# Side-chain preferences at a nanobody interface with barstar

The target is barstar, the bacterial inhibitor of barnase.

Target sequence: MDERREAIEIDLSAVTTPGELHTVLASALGFPDFYGRNWAAFWDAITGLVEMPRRLRLVGWAGFAAQLPDEARHLRGCLADALTQFPEWSAAVEAVEPSTAPDDGGW

Starting nanobody, numbered sequentially rather than by an antibody scheme: EVQLVESGGGLVQPGGSLTLSCAASGFTFSTYLMAWYRQAPGKKRELVAYIAPSGRTNYMKSVKGRFTISRDNAKNSVYLQMNSLRAEDTAVYYCAATSALERRRYWGQGTLVTVSS

Backbone model:
């Protein structure tokens, strides 16, 4: 009976390690407890294990990307590839900053 | 018409083995991620194991080393070999198929596995 969520917001502003990133992503998107915490597992999850929202808002992207640039590149790549390959199944992603004027230039 | 038909469930003693099968039809099987879920009474449905189109597999921690998922694309079938069964494995087991390409998710009707002495 579950309908696809219109939007999910993920707060990345407190993420300081790759492990924390995977924990936050898994919790927000409902990944299984045995989630492998790597980008191949992320791909399996977003394309085959969970129902992605129509929109995904990544709060605090600029700071996160500055602190963990390799992880930001991988996350962006997986989400963008999924949207390109499976547009009707994948989330449209938006990078936002907390409580200030909108800034999506970092996406 | 899409069908997922599970079979192989039954009553087995602790320490025993069962093989679950799921025969699929009505979709391009090789492009789907195939998974087994289970639901015990009073509990939420949980993912047990999956096998991706690439062949990549993963298992919930409590079954890793005891259960093996496999697929045969020529027979449009996915299997779950369950060894060293425990009472906690008692549940209705569901086959599931998901494809982001076709924006589809299908469920079987389930097969009951009871592990009891």
């Amino acid at each position: 009976m579950d309908e696809r969520r219109e939007a999910i917001e993920i707060d990345l502003s407190a993420v300081t390690t790759p492990g924390e990133l995977h924990t936050v992503l898994a919790s927000a998107l409902g990944f299984p407890d045995f989630y492998g915490r790597n980008w191949a597992a992320f791909w399996d999850a977003i394309t085959g294990l969970v129902e992605m929202p129509r929109r995904l808002r990544l709060v605090g992207w600029a700071g996160f990307a500055a602190q963990l640039p390799d992880e930001a590149r991988h996350l962006r790549g997986c989400l963008a590839d999924a949207l390109t390959q499976f547009p009707e199944w994948s989330a449209a992603v938006e990078a936002v900053e907390p409580s200030t004027a909108p800034d999506d230039g970092g996406w | 018409e899409v069908q997922l038909v599970e079979s192989g469930g039954g009553l087995v003693q602790p320490g025993g083995s069962l093989t679950l099968s799921c025969a699929a039809s009505g979709f391009t099987f090789s492009t789907y991620l195939m998974a087994w879920y289970r639901q015990a009474p009073g509990k939420k449905r949980e993912l047990v194991a999956y096998i991706a189109p690439s062949g990549r597999t993963n298992y919930m921690k409590s079954v890793k080393g005891r259960f093996t998922i496999s697929r045969d694309n020529a027979k449009n079938s996915v299997y779950l070999q369950m060894n060293s069964l425990r009472a906690e494995d008692t549940a209705v087991y569901y086959c599931a198929a998901t494809s982001a390409l076709e924006r589809r998710r299908y469920w079987g009707q389930g097969t009951l596995v009871t592990v009891s002495s």

Every structure and binding outcome described here comes from computational prediction, not from measurement.

## The CDR3 loop and the CDR2 face

The first round applies p.Leu101Ala + p.Arg104Lys to CDR3 of the nanobody, and the pair is disfavored by the calculation. Binder Ala101 rests against target Phe86 as the leucine does, while Lys104, like the arginine it replaces, only grazes target Trp89. These contacts neither explain the setback nor assign it to one mutation. The starting design remains the incumbent, the best design so far and the basis for the next round.

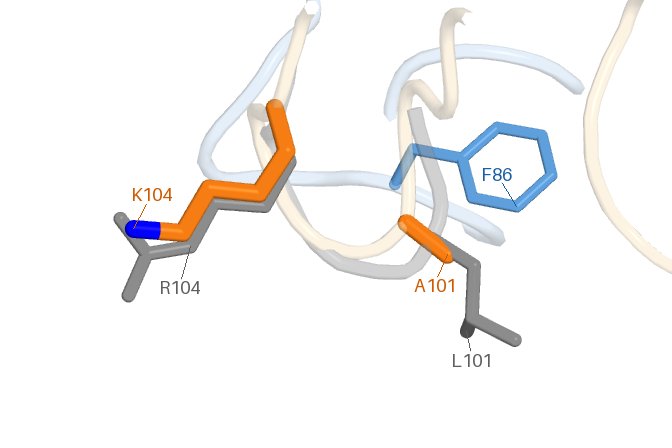
The p.Leu101Ala + p.Arg104Lys pair with target Phe86, showing old side chains in gray, new ones in orange and target residues in blue. Only one of the repeated predictions is pictured each time, with dashes for its possible hydrogen bonds; the discussion ignores those that don't recur across predictions.

In round 2, p.Tyr50Leu in CDR2 is predicted to weaken binding greatly. Binder Tyr50 lies against target Phe34, Asp44 and Leu49 and forms a hydrogen bond with Asp44, whereas the leucine variant cannot be placed reliably on the target. Leucine is hydrophobic but has neither a ring nor a hydroxyl, so it probably cannot serve both the nonpolar and the acidic parts of this patch.

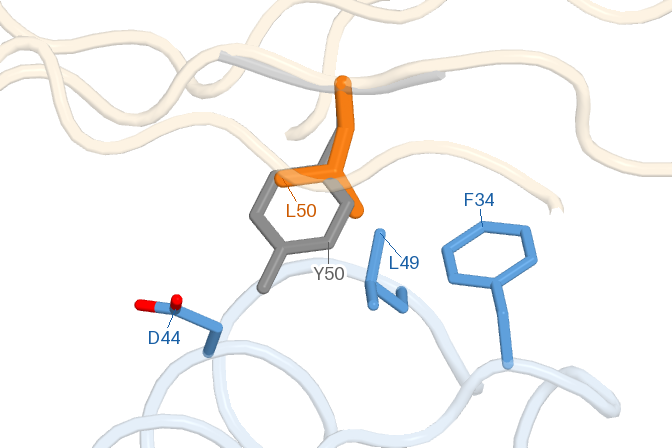
The p.Tyr50Leu variant laid onto the incumbent's pose, with target Phe34, Asp44 and Leu49.

Round 3 introduces p.Tyr59Asp, also in CDR2, which the calculation disfavors. Both side chains make only marginal contact with target Phe34, so the contacts offer no explanation. Aspartate may be a poor fit for the local structure or charge of the nanobody itself.

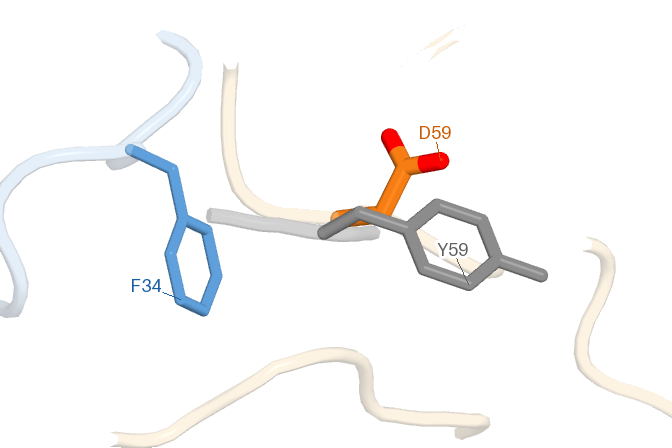
The p.Tyr59Asp mutation with target Phe34.

The neighboring mutation p.Asn58Asp, in round 4, is predicted to strengthen binding. Binder residue 58 sits against target Phe34 before and after, and gains no new partner. Since aspartate keeps nearly the shape of asparagine while adding a negative charge, an electrostatic effect is plausible, although the contacts do not establish one. Asp58 is carried forward in the new incumbent.

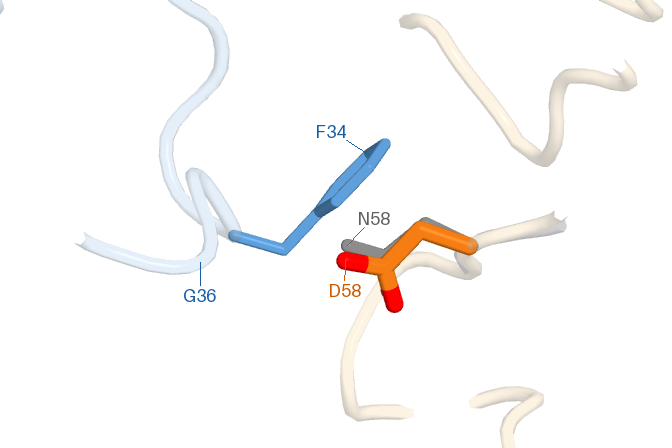
The p.Asn58Asp mutation with target Phe34 and Gly36.

## CDR3 beside target Phe86 and Trp89

Round 5 combines p.Ala100Val + p.Arg103Lys and is strongly disfavored by the calculation. In the incumbent, binder Ala100 nestles against target Thr47, Phe86 and Trp89, and binder Arg103 lies along target Glu88 and Trp89. The double mutant has no dependable binding geometry. A branched valine may crowd a space suited to a methyl group, but its effect cannot be separated from that of the lysine.

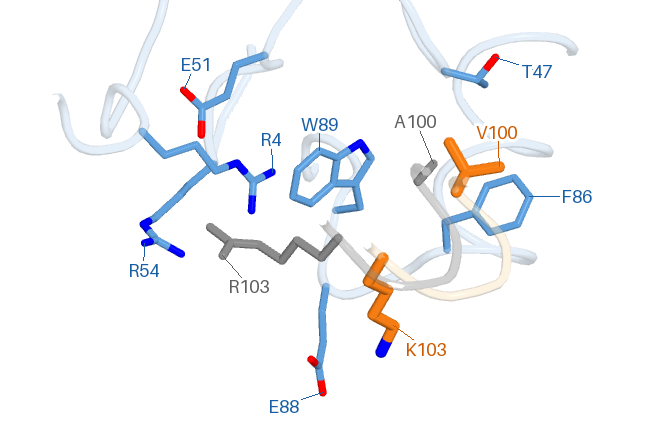
The p.Ala100Val + p.Arg103Lys pair with target Arg4, Thr47, Glu51, Arg54, Phe86, Glu88 and Trp89.

In round 6, p.Arg103Pro + p.Arg104Gln is favored by the calculation. Binder Pro103 keeps the contact with target Trp89 but gives up Glu88, and Gln104 has no persistent partner, where arginine brushes Trp89. The effects spread along the loop: binder Thr98 and Ala100 both lose contact with Trp89, while Thr98 gains a hydrogen bond to the backbone of target Gly48 and Ala100 gains a backbone-to-backbone hydrogen bond with target Thr47.

Proline restricts the backbone and may hold CDR3 in a shape that allows these bonds, though the glutamine or the loss of two positive charges could also contribute. Both mutations join Asp58 in the incumbent.

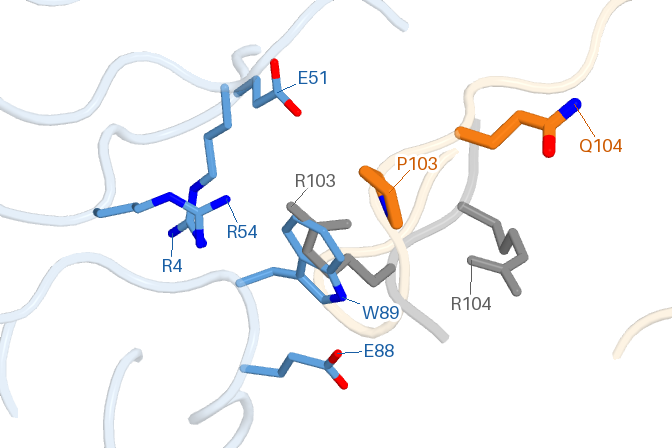
The p.Arg103Pro + p.Arg104Gln pair with target Arg4, Glu51, Arg54, Glu88 and Trp89.

## CDR2 beside target Phe34 and Asp44

Round 7 tests p.Asp58Leu, which is predicted to weaken binding sharply. Binder Asp58 contacts target Phe34, but with leucine the model finds no convincing arrangement of the complex. An aromatic neighbor might seem to invite a hydrophobic residue, yet the results with asparagine, aspartate and leucine suggest that this position prefers a compact polar one.

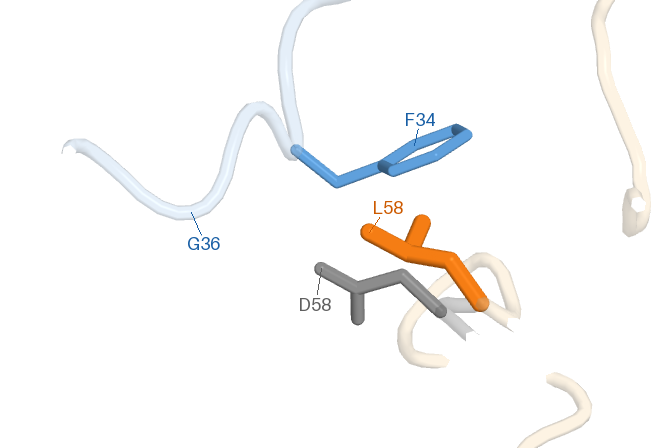
The p.Asp58Leu mutation with target Phe34 and Gly36.

With p.Arg56Lys, round 8 yields a variant that is heavily disfavored by the calculation. Binder Arg56 lies across Ala40 and Ala41 of a target helix and forms a salt bridge with Asp44, whereas the placement of the lysine variant is uncertain. Because both residues are positive, the difference probably lies in the longer reach of arginine and its flat guanidinium group, which can offer a carboxylate two hydrogen bonds.

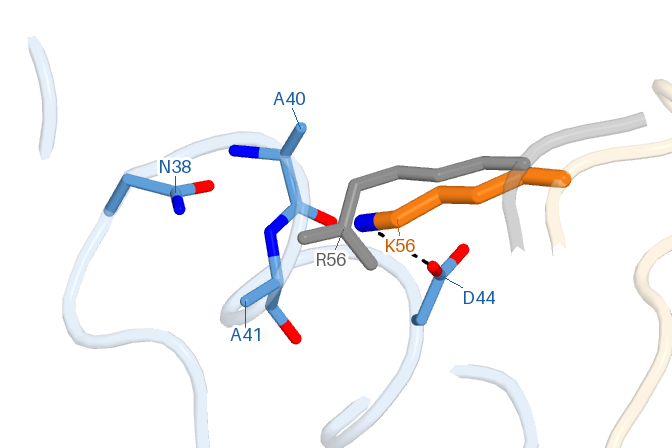
The p.Arg56Lys mutation with target Asn38, Ala40, Ala41 and Asp44.

## The loops facing target Asp44, Thr47 and Phe86

The mutations of round 9, p.Ala52His + p.Ala100Val, are together predicted to weaken binding substantially. In the incumbent, Ala52 of CDR2 only skims target Asp44, while Ala100 of CDR3 touches target Thr47 and Phe86 and makes its backbone hydrogen bond with Thr47. No trustworthy pose emerges once both alanines are enlarged. Val100 has now appeared in two strongly disfavored pairs, which is consistent with crowding, but neither pair isolates it.

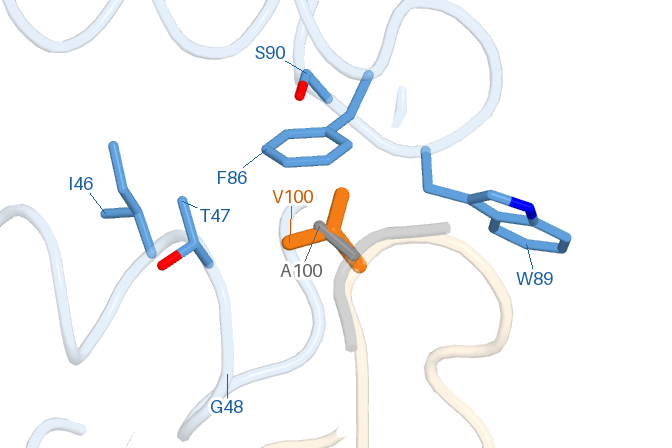
The p.Ala100Val mutation with target Ile46, Thr47, Gly48, Phe86, Trp89 and Ser90.

Round 10 makes p.Leu101Ala on its own, and the calculation favors it. Binder Ala101 preserves the contact with target Phe86, so the bulk of leucine appears unnecessary, although the contacts do not show why less is better. The contrast with round 1 could reflect the accompanying Lys104 there, or the changes since made at binder positions 58, 103 and 104. Ala101 becomes part of the incumbent.

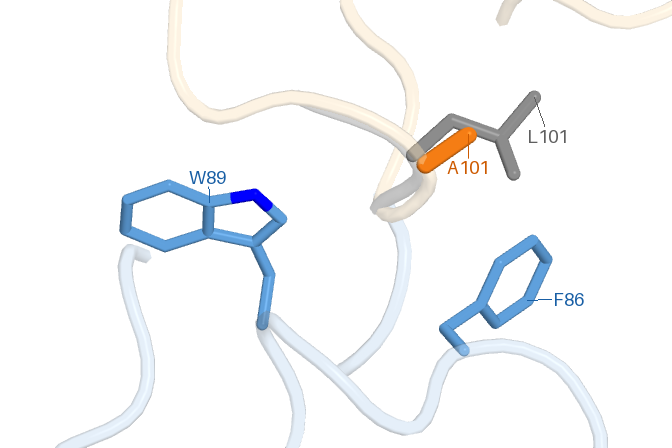
The p.Leu101Ala mutation with target Phe86 and Trp89.

## The surface around target Phe34 and Leu49

Round 11 repeats p.Tyr50Leu on the updated incumbent, where it is again strongly disfavored by the calculation. Binder Tyr50 still spans target Phe34, Asp44 and Leu49 and hydrogen-bonds to Asp44, and leucine again leaves the complex poorly defined. The gains made elsewhere apparently do not relieve the dependence on this tyrosine.

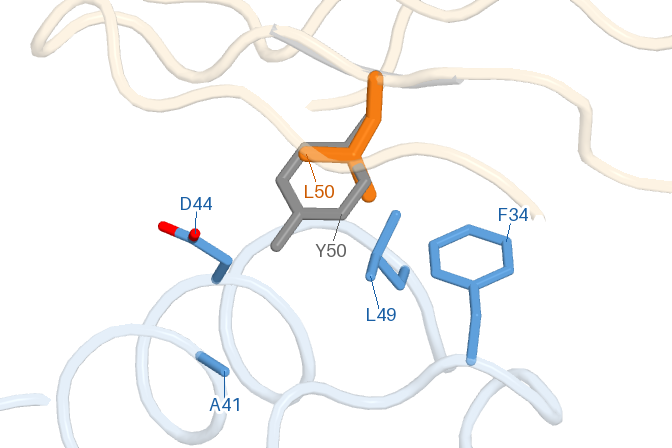
The p.Tyr50Leu variant superimposed on the incumbent's pose, with target Phe34, Ala41, Asp44 and Leu49.

In CDR1, the p.Leu33Asn mutation of round 12 is predicted to weaken binding severely. Binder Leu33 covers target Gly48 and Leu49, whereas the asparagine variant has no reliable docking position. Glycine exposes the target backbone to close approach, and the adjacent leucine presents a nonpolar surface. A polar amide there would probably shed water without finding hydrogen bonds to compensate.

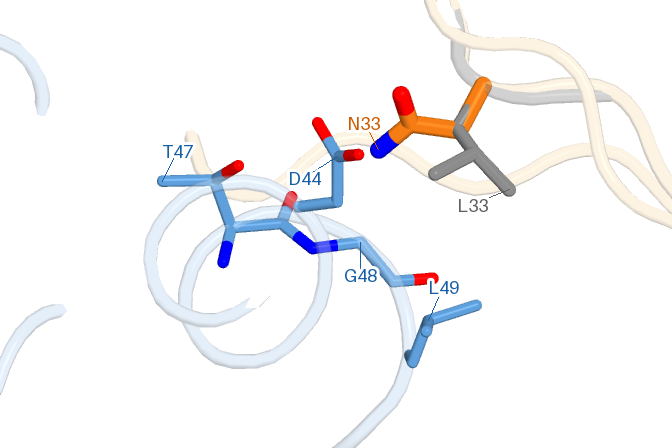
The p.Leu33Asn variant laid onto the incumbent's pose, with target Asp44, Thr47, Gly48 and Leu49.

For round 13 the mutations are p.Tyr50Asp + p.Glu102Arg, which the calculation disfavors by a wide margin. Binder Glu102 in CDR3 has only glancing contact with target Trp89, while Tyr50 engages target Phe34, Asp44 and Leu49. The variant cannot be positioned with confidence. Losing the ring and bringing a negative charge near Asp44 is a plausible cause, but Arg102 may share the responsibility.

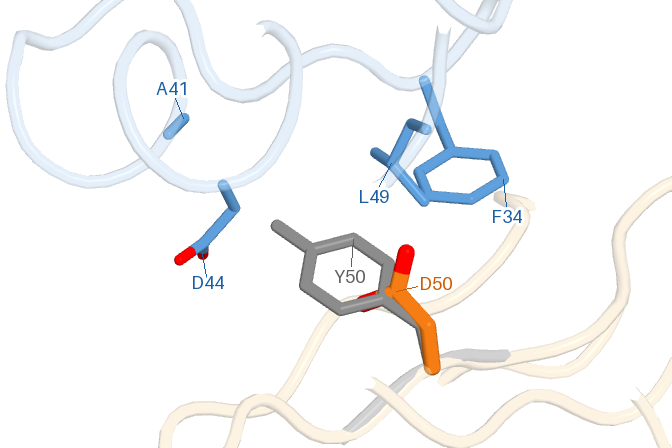
The p.Tyr50Asp mutation overlaid on the incumbent's pose, with target Phe34, Ala41, Asp44 and Leu49.

Round 14 brings p.Tyr59Val and leaves predicted binding essentially unchanged. Valine, like tyrosine, scarcely reaches target Phe34. Read alongside round 3, this suggests that binder position 59 does not need an aromatic ring, and that the earlier penalty has more to do with aspartate itself. The incumbent keeps Tyr59.

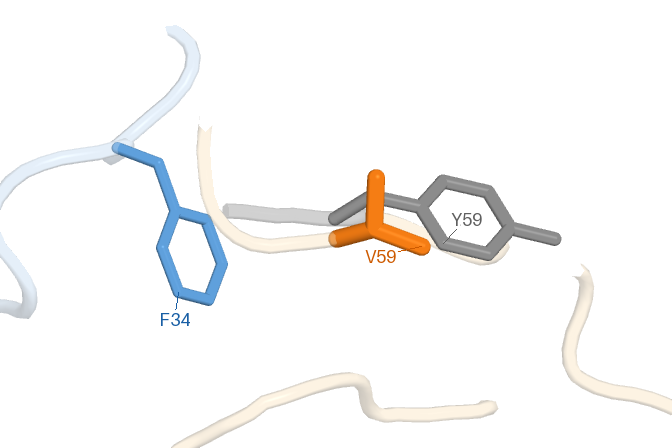
The p.Tyr59Val mutation with target Phe34.

## The loops facing target Phe34, Leu49 and Phe86

In round 15, p.Asp58Thr + p.Ala100Trp is predicted to weaken binding greatly. Binder Thr58 still meets target Phe34, and Trp100 still meets target Thr47 and Phe86, but the backbone hydrogen bond to Thr47 disappears. Binder Arg56 also loses contact with target Ala41, as does binder Ala101 with target Phe86. The large indole may push the surfaces out of register, although the favored Asp58 is removed at the same time.

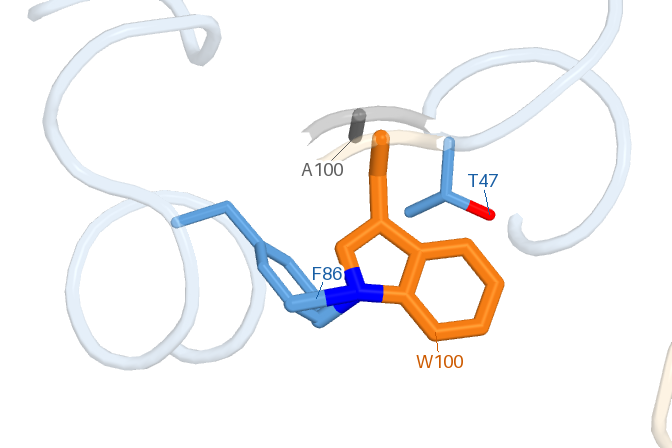
The p.Ala100Trp mutation with target Thr47 and Phe86.

Round 16 pairs p.Leu33Val + p.Tyr50Lys, a combination strongly disfavored by the calculation. In the incumbent, binder Leu33 and Tyr50 converge on target Leu49, with Leu33 also reaching target Gly48 and Tyr50 reaching target Phe34 and Asp44. The variant yields no credible bound arrangement. Valine may be too short, and lysine, though opposite in charge to Asp44, lacks an aromatic face. Their separate effects are unresolved, and the incumbent stands.

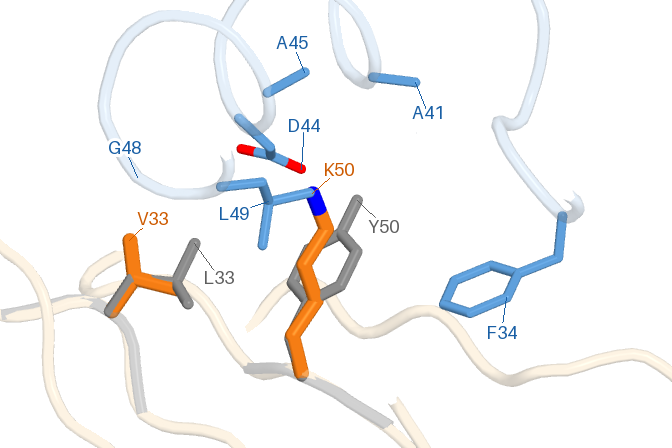
The p.Leu33Val + p.Tyr50Lys variant laid onto the incumbent's pose, with target Phe34, Ala41, Asp44, Ala45, Gly48 and Leu49.

## The interface as a whole

The best design carries p.Asn58Asp + p.Leu101Ala + p.Arg103Pro + p.Arg104Gln. It is strongly favored over the starting nanobody by the calculation, and its interface is predicted with confidence.

Final sequence: EVQLVESGGGLVQPGGSLTLSCAASGFTFSTYLMAWYRQAPGKKRELVAYIAPSGRTDYMKSVKGRFTISRDNAKNSVYLQMNSLRAEDTAVYYCAATSAAEPQRYWGQGTLVTVSS

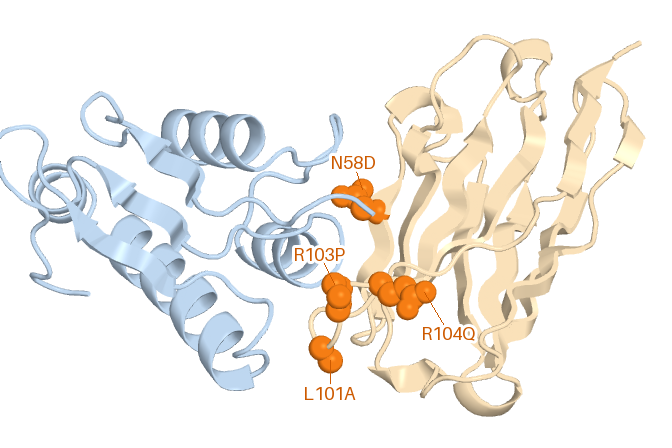
The final complex, with the target in pale blue, the binder in pale orange and the side chains that differ from the start as orange spheres.

The predictions favor a binder with a hydrophobic Leu33 over target Gly48 and Leu49, an aromatic Tyr50 that spans target Phe34 and Leu49 while hydrogen-bonding to Asp44, and an Arg56 that forms a salt bridge with the same aspartate. Beside target Phe34, which binder framework residues Leu47 and Met60 also contact, the short, acidic Asp58 is preferred.

In CDR3, they favor compact residues: Ala100 and Ala101 against target Phe86, and Pro103, tested only together with Gln104, against target Trp89. In this arrangement binder Ala100, Thr98 and Arg105 form hydrogen bonds to the target backbone at Thr47, Gly48 and Leu49, respectively.

The calculations argue against replacing binder Tyr50, and against asparagine at 33, lysine at 56, leucine at 58 or aspartate at 59. Larger residues at binder position 100 also appear best avoided, although that evidence comes entirely from paired mutations.